Nanobody variants against an Ada metal-binding domain protein

The target was an Ada DNA repair metal-binding domain-containing protein from Alphaproteobacteria, possibly a single domain of it. Its site combined helix and strand surfaces, and the binder was a 116-residue nanobody (VHH).

Target sequence: MFEAELDDARWAQVQSRDRAADGRFWCVVATTRIYCRPSCPARPHRRNVSFHDSLASARATGARACKRCDPDAA

Starting nanobody: QLQLVESGGGLVQAGGSLRLSCTASGSTFSMGWFRQGPGKEREFVAWINLKTGSIYYVDSVKGRFTISRDNAKNTLYLQMNSLKSEDTAVYYCAAISARTLKWAYWGKGTRVTVSS

Backbone model:
């Protein structure tokens, strides 16, 4: 699936904490209800992560900003 | 499964107005509107958080579009004023899954064409 392939690529960037991905997408962790930038040091399980193309989309989930990675500044 | 049905699209002259509706088969805590213009990727337009009442608009529609809802009818609205040719798109209603926090539910879309 095209969306599944994109999510796989995004997950790889998260695992490597690729700073080039910051500002291109945001991660929302369903279990903690926190949104993060891709380079965040947190280590959530893949199955709990959703990817959002904009800060506005991430905020729409009702998740709060991660205090460690400051995703609102990305 | 949550189902979303949009209506209200059509042809309108620049400067005109349309109101889109989206009827949901159940409740969720966030809903929104996306759009996809010709040859473009789907983009965010507006959302409302149903628990907090918080509303957000993308800058390109701010001041021209108003999102609202009628809880009794399970209906989300998008009032679109001062329409521009750039607003031409298929508009999609979407809702977030409380379980996954993804935009998991999508309507089939309603076409809006703004002519000059």
């Amino acid at each position: 699936m095209f969306e599944a392939e994109l999510d796989d690529a995004r997950w790889a960037q998260v695992q490597s904490r690729d700073r080039a991905a910051d500002g291109r997408f945001w991660c929302v962790v369903a279990t903690t209800r926190i949104y993060c930038r891709p380079s965040c040091p947190a280590r959530p399980h893949r199955r709990n992560v959703s990817f959002h193309d904009s800060l506005a989309s991430a905020r729409a989930t009702g998740a709060r900003a991660c205090k460690r990675c400051d995703p609102d500044a990305a | 499964q949550l189902q979303l049905v949009e209506s209200g699209g059509g042809l309108v002259q620049a400067g005109g107005s349309l109101r889109l509706s989206c009827t949901a088969s159940g409740s969720t805590f966030s809903m929104g509107w996306f759009r996809q213009g010709p040859g473009k990727e789907r983009e965010f337009v507006a959302w409302i958080n149903l628990k907090t009442g918080s509303i957000y608009y993308v800058d390109s529609v701010k001041g021209r579009f108003t999102i609202s809802r009628d809880n009794a009818k399970n209906t989300l609205y998008l009032q679109m004023n001062s329409l521009k040719s750039e607003d031409t798109a298929v508009y999609y209603c979407a809702a977030i899954s409380a379980r996954t926090l993804k935009w998991a539910y999508w309507g089939k879309g309603t076409r809006v064409t703004v002519s000059s």

On the target, the site comprised the helical residues Asp7, Ala56, Ser57, Arg59, Ala60 and Thr61, the strand residues Val28, Val29, Arg33 and Val49 to His52, and Ala30 in a loop. Numbering is sequential along each chain and follows no antibody scheme. All structures and binding effects were computed, not measured, and may be mistaken. Each trial made substitutions in the best nanobody so far, called the reference.

Trial 1 combined p.Thr52Gly in CDR2 with p.Lys102Arg in CDR3. Thr52 had no stable contact, and Lys102 lay against target Ser50. For predicted binding, the pair was beneficial, and it was carried forward. Gly52 made no lasting contact, while Arg102 kept the packing and added a salt bridge to target Asp7 and a hydrogen bond to the backbone of target Val49. The guanidinium group's capacity to engage several acceptors was a plausible reason, although neither substitution was tested alone.

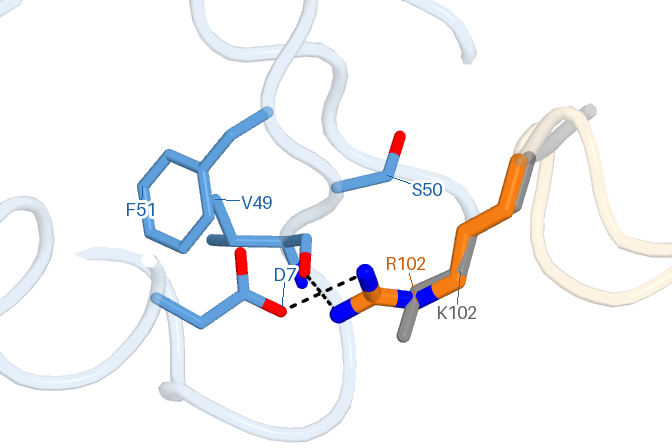
Substitution p.Lys102Arg beside target Asp7, Val49, Ser50 and Phe51, with the old side chain gray, the new one orange and target residues blue. These views use one predicted model apiece and draw its polar contacts as dashes; the text follows the consensus of the predictions, so the two can differ.

Trial 2 introduced p.Tyr56Asp and p.Arg102Tyr. Tyr56, just past CDR2, rested on target Ala56, and Arg102 engaged target Asp7, Val49 and Ser50. The computed effect was strongly unfavorable for binding. The variant could not be placed reliably on the target. Tyrosine could not have kept the salt bridge, and aspartate put a charge at a nonpolar contact, so either may have contributed.

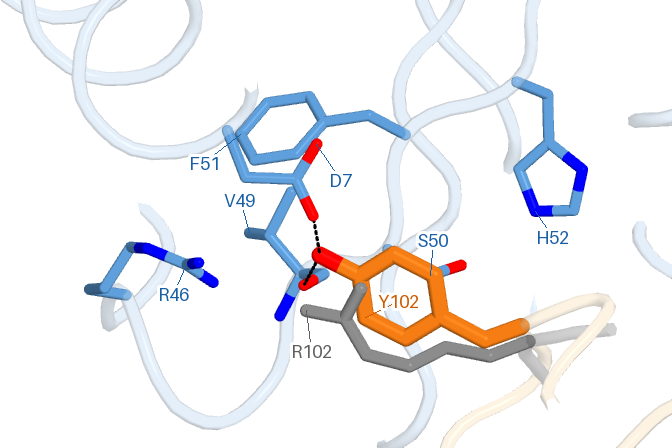
Substitution p.Arg102Tyr with target Asp7, Arg46 and Val49 to His52.

Trial 3 paired p.Ser30Val in CDR1 with p.Leu101Ser in CDR3. Ser30 hydrogen-bonded to the backbone of target Ala60. Leu101 nestled among target Val28, Ala30, Arg33 and Thr61, its backbone bonded to target Ser50 and His52. Predicted association was heavily disfavored relative to the reference, and no dependable binding mode emerged. Valine lacked the hydroxyl for hydrogen bonding, and serine was probably too small and polar to replace leucine.

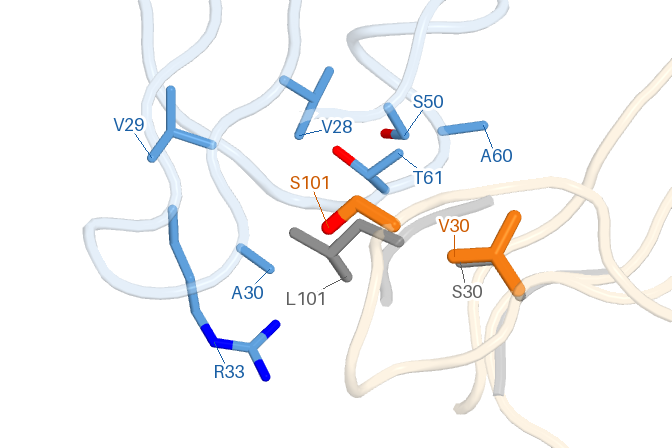
Substitutions p.Leu101Ser and p.Ser30Val overlaid on the reference pose, with target Val28, Ala30, Arg33, Ala60 and Thr61.

Trial 4 made p.Gly53Asp in CDR2 and p.Ala98Gln in CDR3. Gly53 had no persistent contact, and the backbone of Ala98 hydrogen-bonded to target Arg33. As far as modelled binding went, the pair was beneficial, and this variant became the reference. Asp53 gained no steady partner, and Gln98 kept the same backbone bond, so the contacts did not explain the gain.

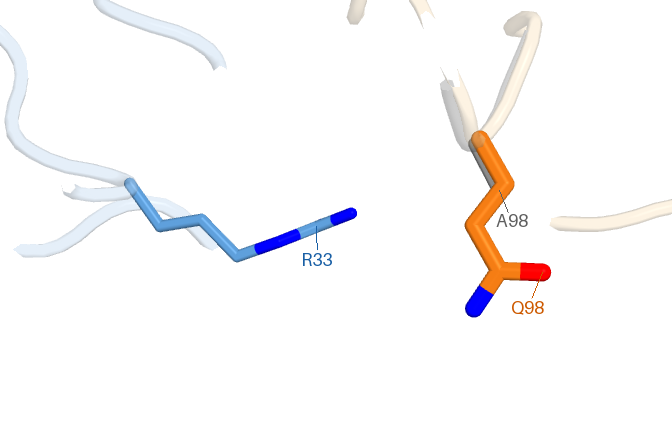
Substitution p.Ala98Gln next to target Arg33.

Trial 5 changed CDR3 neighbors with p.Arg102Gln and p.Trp103Tyr. Arg102 held the salt bridge to target Asp7, while Trp103 leaned on target Phe2 and Ala60 and hydrogen-bonded to target Ser57. The predicted effect on binding was highly unfavorable, and the complex was left without a trustworthy arrangement. Glutamine lacked the positive charge, and tyrosine may have matched neither the breadth of the indole nor the position of its donor.

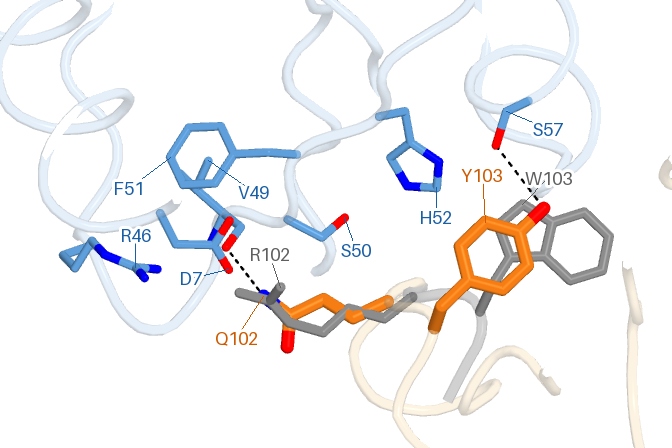
Substitutions p.Arg102Gln and p.Trp103Tyr with target Asp7, Val49 to His52 and Ser57.

Trial 6 tested p.Tyr56Trp and p.Ile96Gln. Tyr56 touched target Ala56, and Ile96, near the start of CDR3, covered target Ala60 and Thr61. Association was predicted to be strongly disfavored against the reference. The nanobody's placement was uncertain. A polar amide may have suited the helix's methyl groups poorly, or tryptophan may have been too bulky.

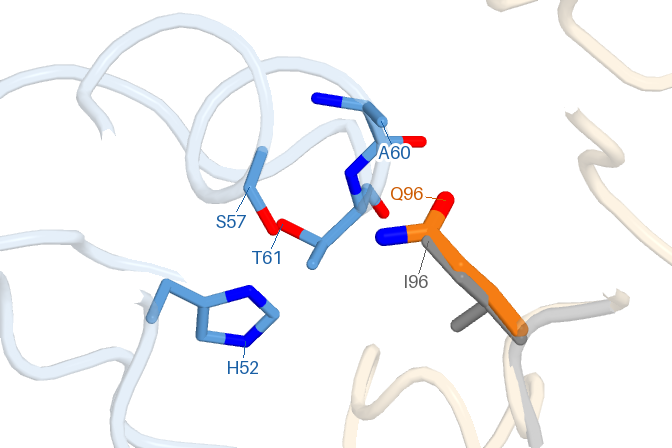
Substitution p.Ile96Gln overlaid on the reference pose, with target His52, Ser57, Ala60 and Thr61.

Trial 7 brought together p.Phe29Tyr in CDR1 and p.Thr100Ile in CDR3. Phe29 only grazed target Thr61, as Thr100 did target Ala30 and Ser50. For predicted binding, the pair was very detrimental. Tyr29 had no stable contact, and Ile100 brushed the same residues as before. These small differences did not account for so large a loss.

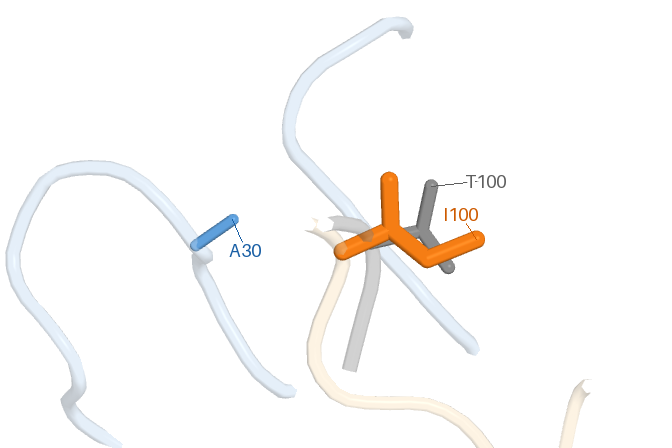
Substitution p.Thr100Ile near target Ala30.

Trial 8 combined p.Ile96Met and p.Trp103Ile. Both original residues lay on target Ala60, with Ile96 also reaching target Thr61 and Trp103 reaching target Phe2 and Ser57. The modelled effect was strongly unfavorable for binding, with no reliable geometry for the complex. Loss of the indole's surface and hydrogen bond was one possible cause, and the greater flexibility of methionine another.

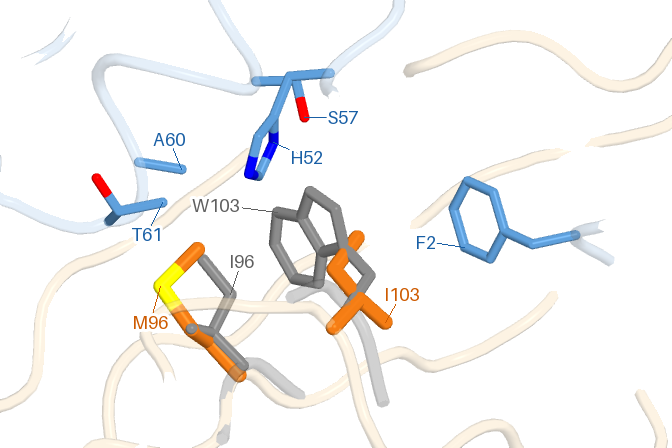
Substitutions p.Trp103Ile and p.Ile96Met overlaid on the reference pose, with target Phe2, Ser57, Ala60 and Thr61.

Trial 9 introduced p.Trp47Ala and p.Leu101Phe. Trp47, at the edge of CDR2, lay across target Arg59 and Ala60 and hydrogen-bonded to the backbone of target Ala56. Leu101 occupied the patch around target Val28. Computed association was disfavored relative to the reference. The nanobody shifted, leaving Ala47 barely in reach of target Ala60 and Phe101 against only target Arg33 and Thr61. Binder Arg42 gained a salt bridge to target Glu3, and binder Phe44 met target Asp53 and Ser57, but binder Ile96, Gln98 and Arg102 lost their respective links to target Ala60, Arg33 and Asp7. Removing bulk in one place and adding it in another probably disturbed the fit.

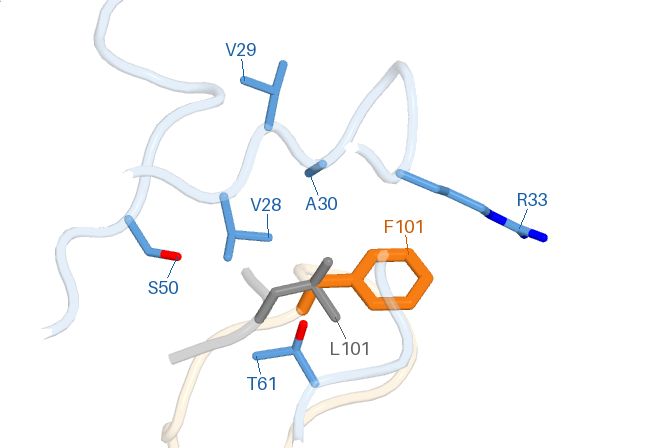
Substitution p.Leu101Phe among target Val28, Ala30, Arg33, Ser50 and Thr61.

Trial 10 made p.Gln98Glu and p.Leu101His. Both original residues contacted target Arg33, Gln98 through its backbone and Leu101 as part of its wider packing. In terms of expected binding, the pair was severely detrimental. No credible docking resulted, so there was no evidence that glutamate paired with that arginine. The polar imidazole may have been a poor fit for leucine's largely nonpolar surroundings.

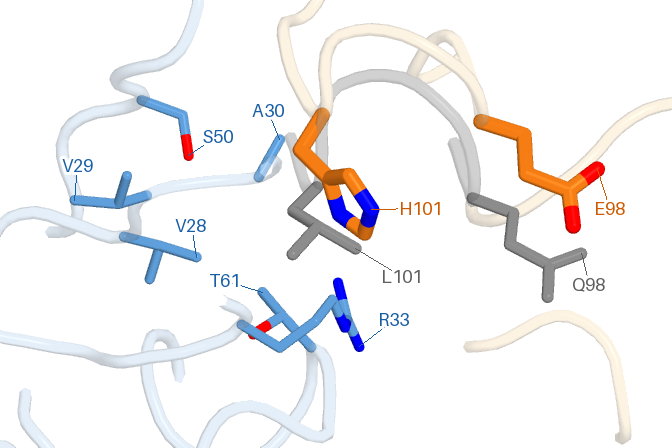
Substitutions p.Leu101His and p.Gln98Glu with target Val28, Ala30, Arg33, Ser50 and Thr61.

Trial 11 tested p.Phe29Gly and p.Arg99Gly. Phe29 lightly touched target Thr61, and Arg99 in CDR3 skimmed target Ala30. The predicted effect was unfavorable for binding. Gly29 had no lasting contact, while Gly99 still skimmed target Ala30. Elsewhere, binder Ile96 left target Ala60, and binder Arg102 lost its bond to target Val49. The glycines may have loosened the loops that positioned these side chains.

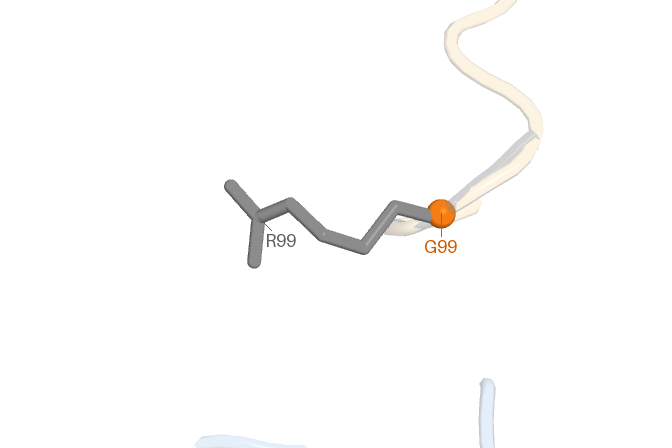
Substitution p.Arg99Gly, with no target residue near enough to be drawn.

Trial 12 paired p.Ile96Gln with p.Leu101Pro. Ile96 sat on target Ala60 and Thr61, and Leu101 supplied both packing and backbone bonds to target Ser50 and His52. Modelled association was greatly disfavored compared with the reference, and the binding mode was unresolved. Proline, which has no backbone NH, may have disrupted that bonding, though the glutamine had also been part of the loss in trial 6.

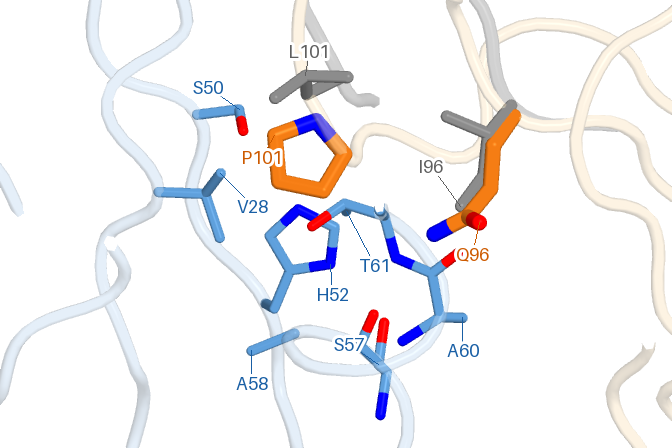
Substitutions p.Leu101Pro and p.Ile96Gln overlaid on the reference pose, with target Val28, Ser50, His52, Ala60 and Thr61.

Trial 13 combined p.Arg102Tyr and p.Trp103Tyr, replacing the residues bonded to target Asp7 and Val49 and to target Ser57, respectively. For computed binding, the pair was highly detrimental. No orientation could be assigned with confidence. Each substitution had already appeared in a much poorer variant, consistent with a need for arginine's charge or tryptophan's larger ring.

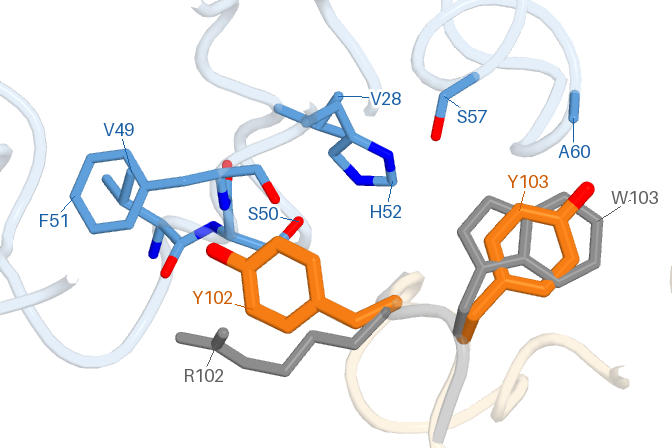
Substitutions p.Arg102Tyr and p.Trp103Tyr overlaid on the reference pose, with target Val49 to His52, Ser57 and Ala60.

Trial 14 introduced p.Thr100Ser and p.Trp103Phe. Thr100 made glancing contact with target Ala30 and Ser50, and Trp103 met target Phe2, Ser57 and Ala60. The expected effect on binding was strongly unfavorable, and the modelled complex was unreliable. Phenylalanine could not hydrogen-bond to target Ser57, suggesting that an aromatic ring alone was insufficient, but a cost from Ser100 could not be excluded.

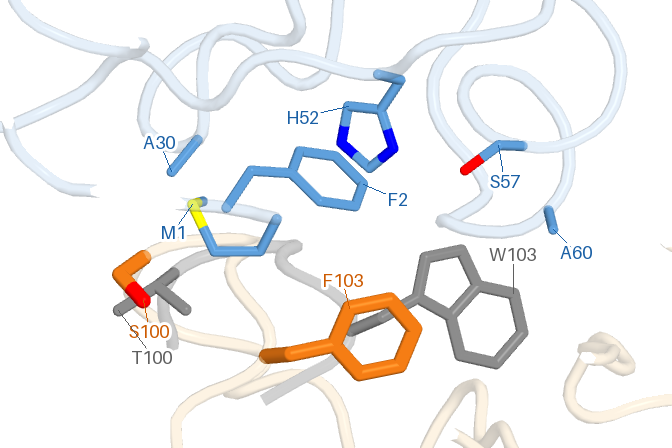
Substitutions p.Trp103Phe and p.Thr100Ser with target Phe2, Ala30, His52, Ser57 and Ala60.

Trial 15 made p.Trp47Val and p.Ile96Leu. Trp47 spanned target Ala56, Arg59 and Ala60, and Ile96 spanned target Ala60 and Thr61. Predicted association was disfavored relative to the reference. Val47 retained only target Ala60, and Leu96 only target Thr61. Binder Phe44 and Tyr56 picked up target Ser54 and Arg59, respectively, but binder Trp103 came off target Ala60. Packing on this helix appeared to depend on shape as well as hydrophobicity.

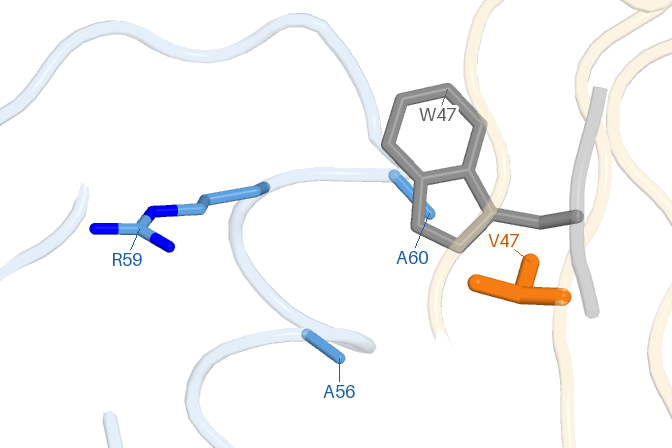
Substitution p.Trp47Val beside target Ala56, Arg59 and Ala60.

Trial 16 tested p.Trp47Tyr and p.Leu101Glu. Trp47 lay along the helix at target Ala56, Arg59 and Ala60, and Leu101 sat between target Thr61 and the strands. As far as predicted binding went, the pair was very detrimental. The nanobody adopted a different pose. Tyr47 lay on target Ala12, Gln13 and Ser16 and bonded to target Asp18, while Glu101 formed a salt bridge with target Arg24 and contacted target Ala9, Arg10 and Gln13. The original patch probably could not accommodate a carboxylate, and the new contacts did not compensate.

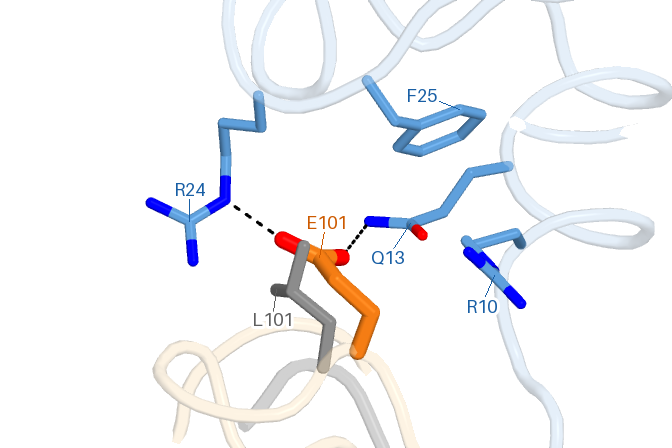
Substitution p.Leu101Glu with target Arg10, Gln13, Arg24 and Phe25, the reference nanobody overlaid on the variant's pose.

Trial 17 paired p.Phe29Pro with p.Tyr56Leu. Phe29 just reached target Thr61, and Tyr56 rested on target Ala56. The computed effect was heavily unfavorable for binding. Pro29 had no stable partner, and Leu56 moved onto target Arg59 and Ala60. Binder Trp47 left target Arg59 and switched its hydrogen bond from the backbone of target Ala56 to that of target Ala60, which lost its bond to binder Ser30. Either a distorted CDR1 or the missing ring at binder position 56 could have caused this rearrangement.

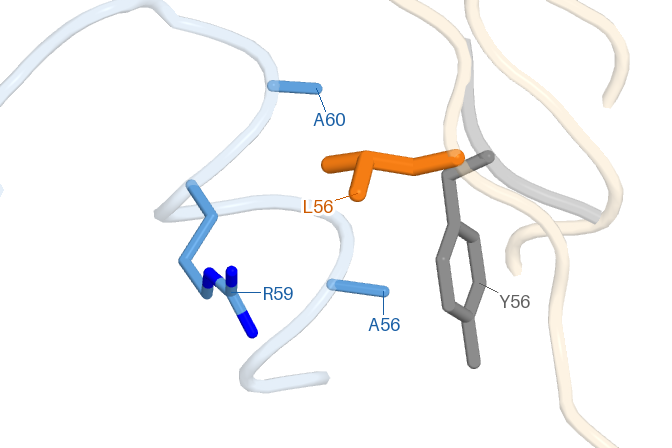
Substitution p.Tyr56Leu with target Ala56, Arg59 and Ala60.

Trial 18 combined p.Ser30Tyr and p.Thr100Pro. Ser30 bonded to the backbone of target Ala60, and Thr100 scarcely met target Ala30 and Ser50. Association was predicted to be far less favored than for the reference, and no convincing placement was found. Tyrosine may have been too large so close to the helix, and proline may have strained CDR3.

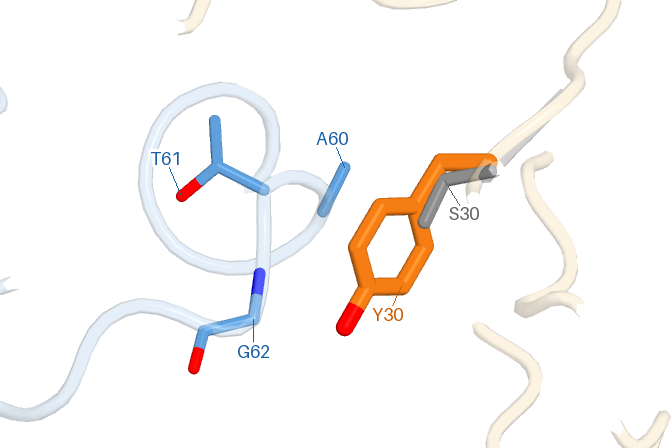
Substitution p.Ser30Tyr overlaid on the reference pose, with target Ala60, Thr61 and Gly62.

Trial 19 introduced p.Tyr56Phe and p.Gln98Asn. Tyr56 lay against target Ala56, and the backbone of Gln98 bonded to target Arg33. For modelled binding, the pair was beneficial, and both substitutions were kept. Phe56 preserved the packing, suggesting that the hydroxyl was dispensable. Asn98 kept the backbone bond and added a side-chain hydrogen bond to target Arg33. The shorter amide may have been better placed, although its contribution was not separated from that of Phe56.

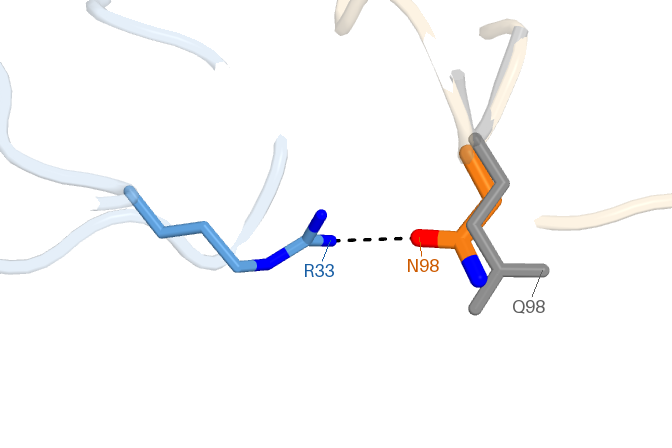
Substitution p.Gln98Asn next to target Arg33.

The trial 19 variant was the best overall, differing from the start by p.Thr52Gly, p.Gly53Asp, p.Tyr56Phe, p.Ala98Asn and p.Lys102Arg. Its predicted binding was far better than that of the start, and its interface was modelled with confidence.

Final nanobody: QLQLVESGGGLVQAGGSLRLSCTASGSTFSMGWFRQGPGKEREFVAWINLKGDSIFYVDSVKGRFTISRDNAKNTLYLQMNSLKSEDTAVYYCAAISNRTLRWAYWGKGTRVTVSS

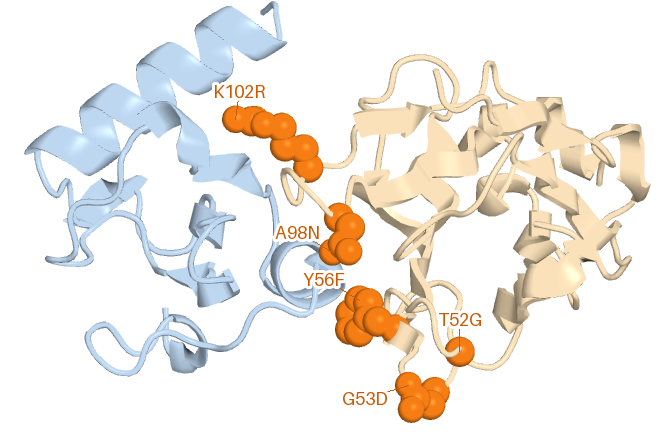
The whole final complex, with the target pale blue, the nanobody pale orange and side chains that differ from the start as orange spheres.

The predictions favored a binder that covered the target helix with closely fitting nonpolar groups and bonded to the adjacent strands through CDR3. On the helix, this meant tryptophans at binder positions 47 and 103 for both packing and hydrogen bonding, isoleucine at 96, a phenyl ring at 56 and a small hydroxyl side chain at 30. Toward the strands, it meant leucine at 101 with its backbone free to bond, arginine at 102 to reach target Asp7, and a neutral amide at 98, with asparagine reaching target Arg33. Binder positions 52 and 53 accepted change without making steady contacts.

The predictions disfavored variants with smaller replacements for either tryptophan, polar residues at 96 or 101, an aromatic ring at 101, no positive charge at 102, or prolines in the contacting loops. Variants altered at the lightly contacting binder residues Phe29, Arg99 and Thr100 also fared poorly. Because all substitutions were made in pairs, these preferences for single positions remained inferences.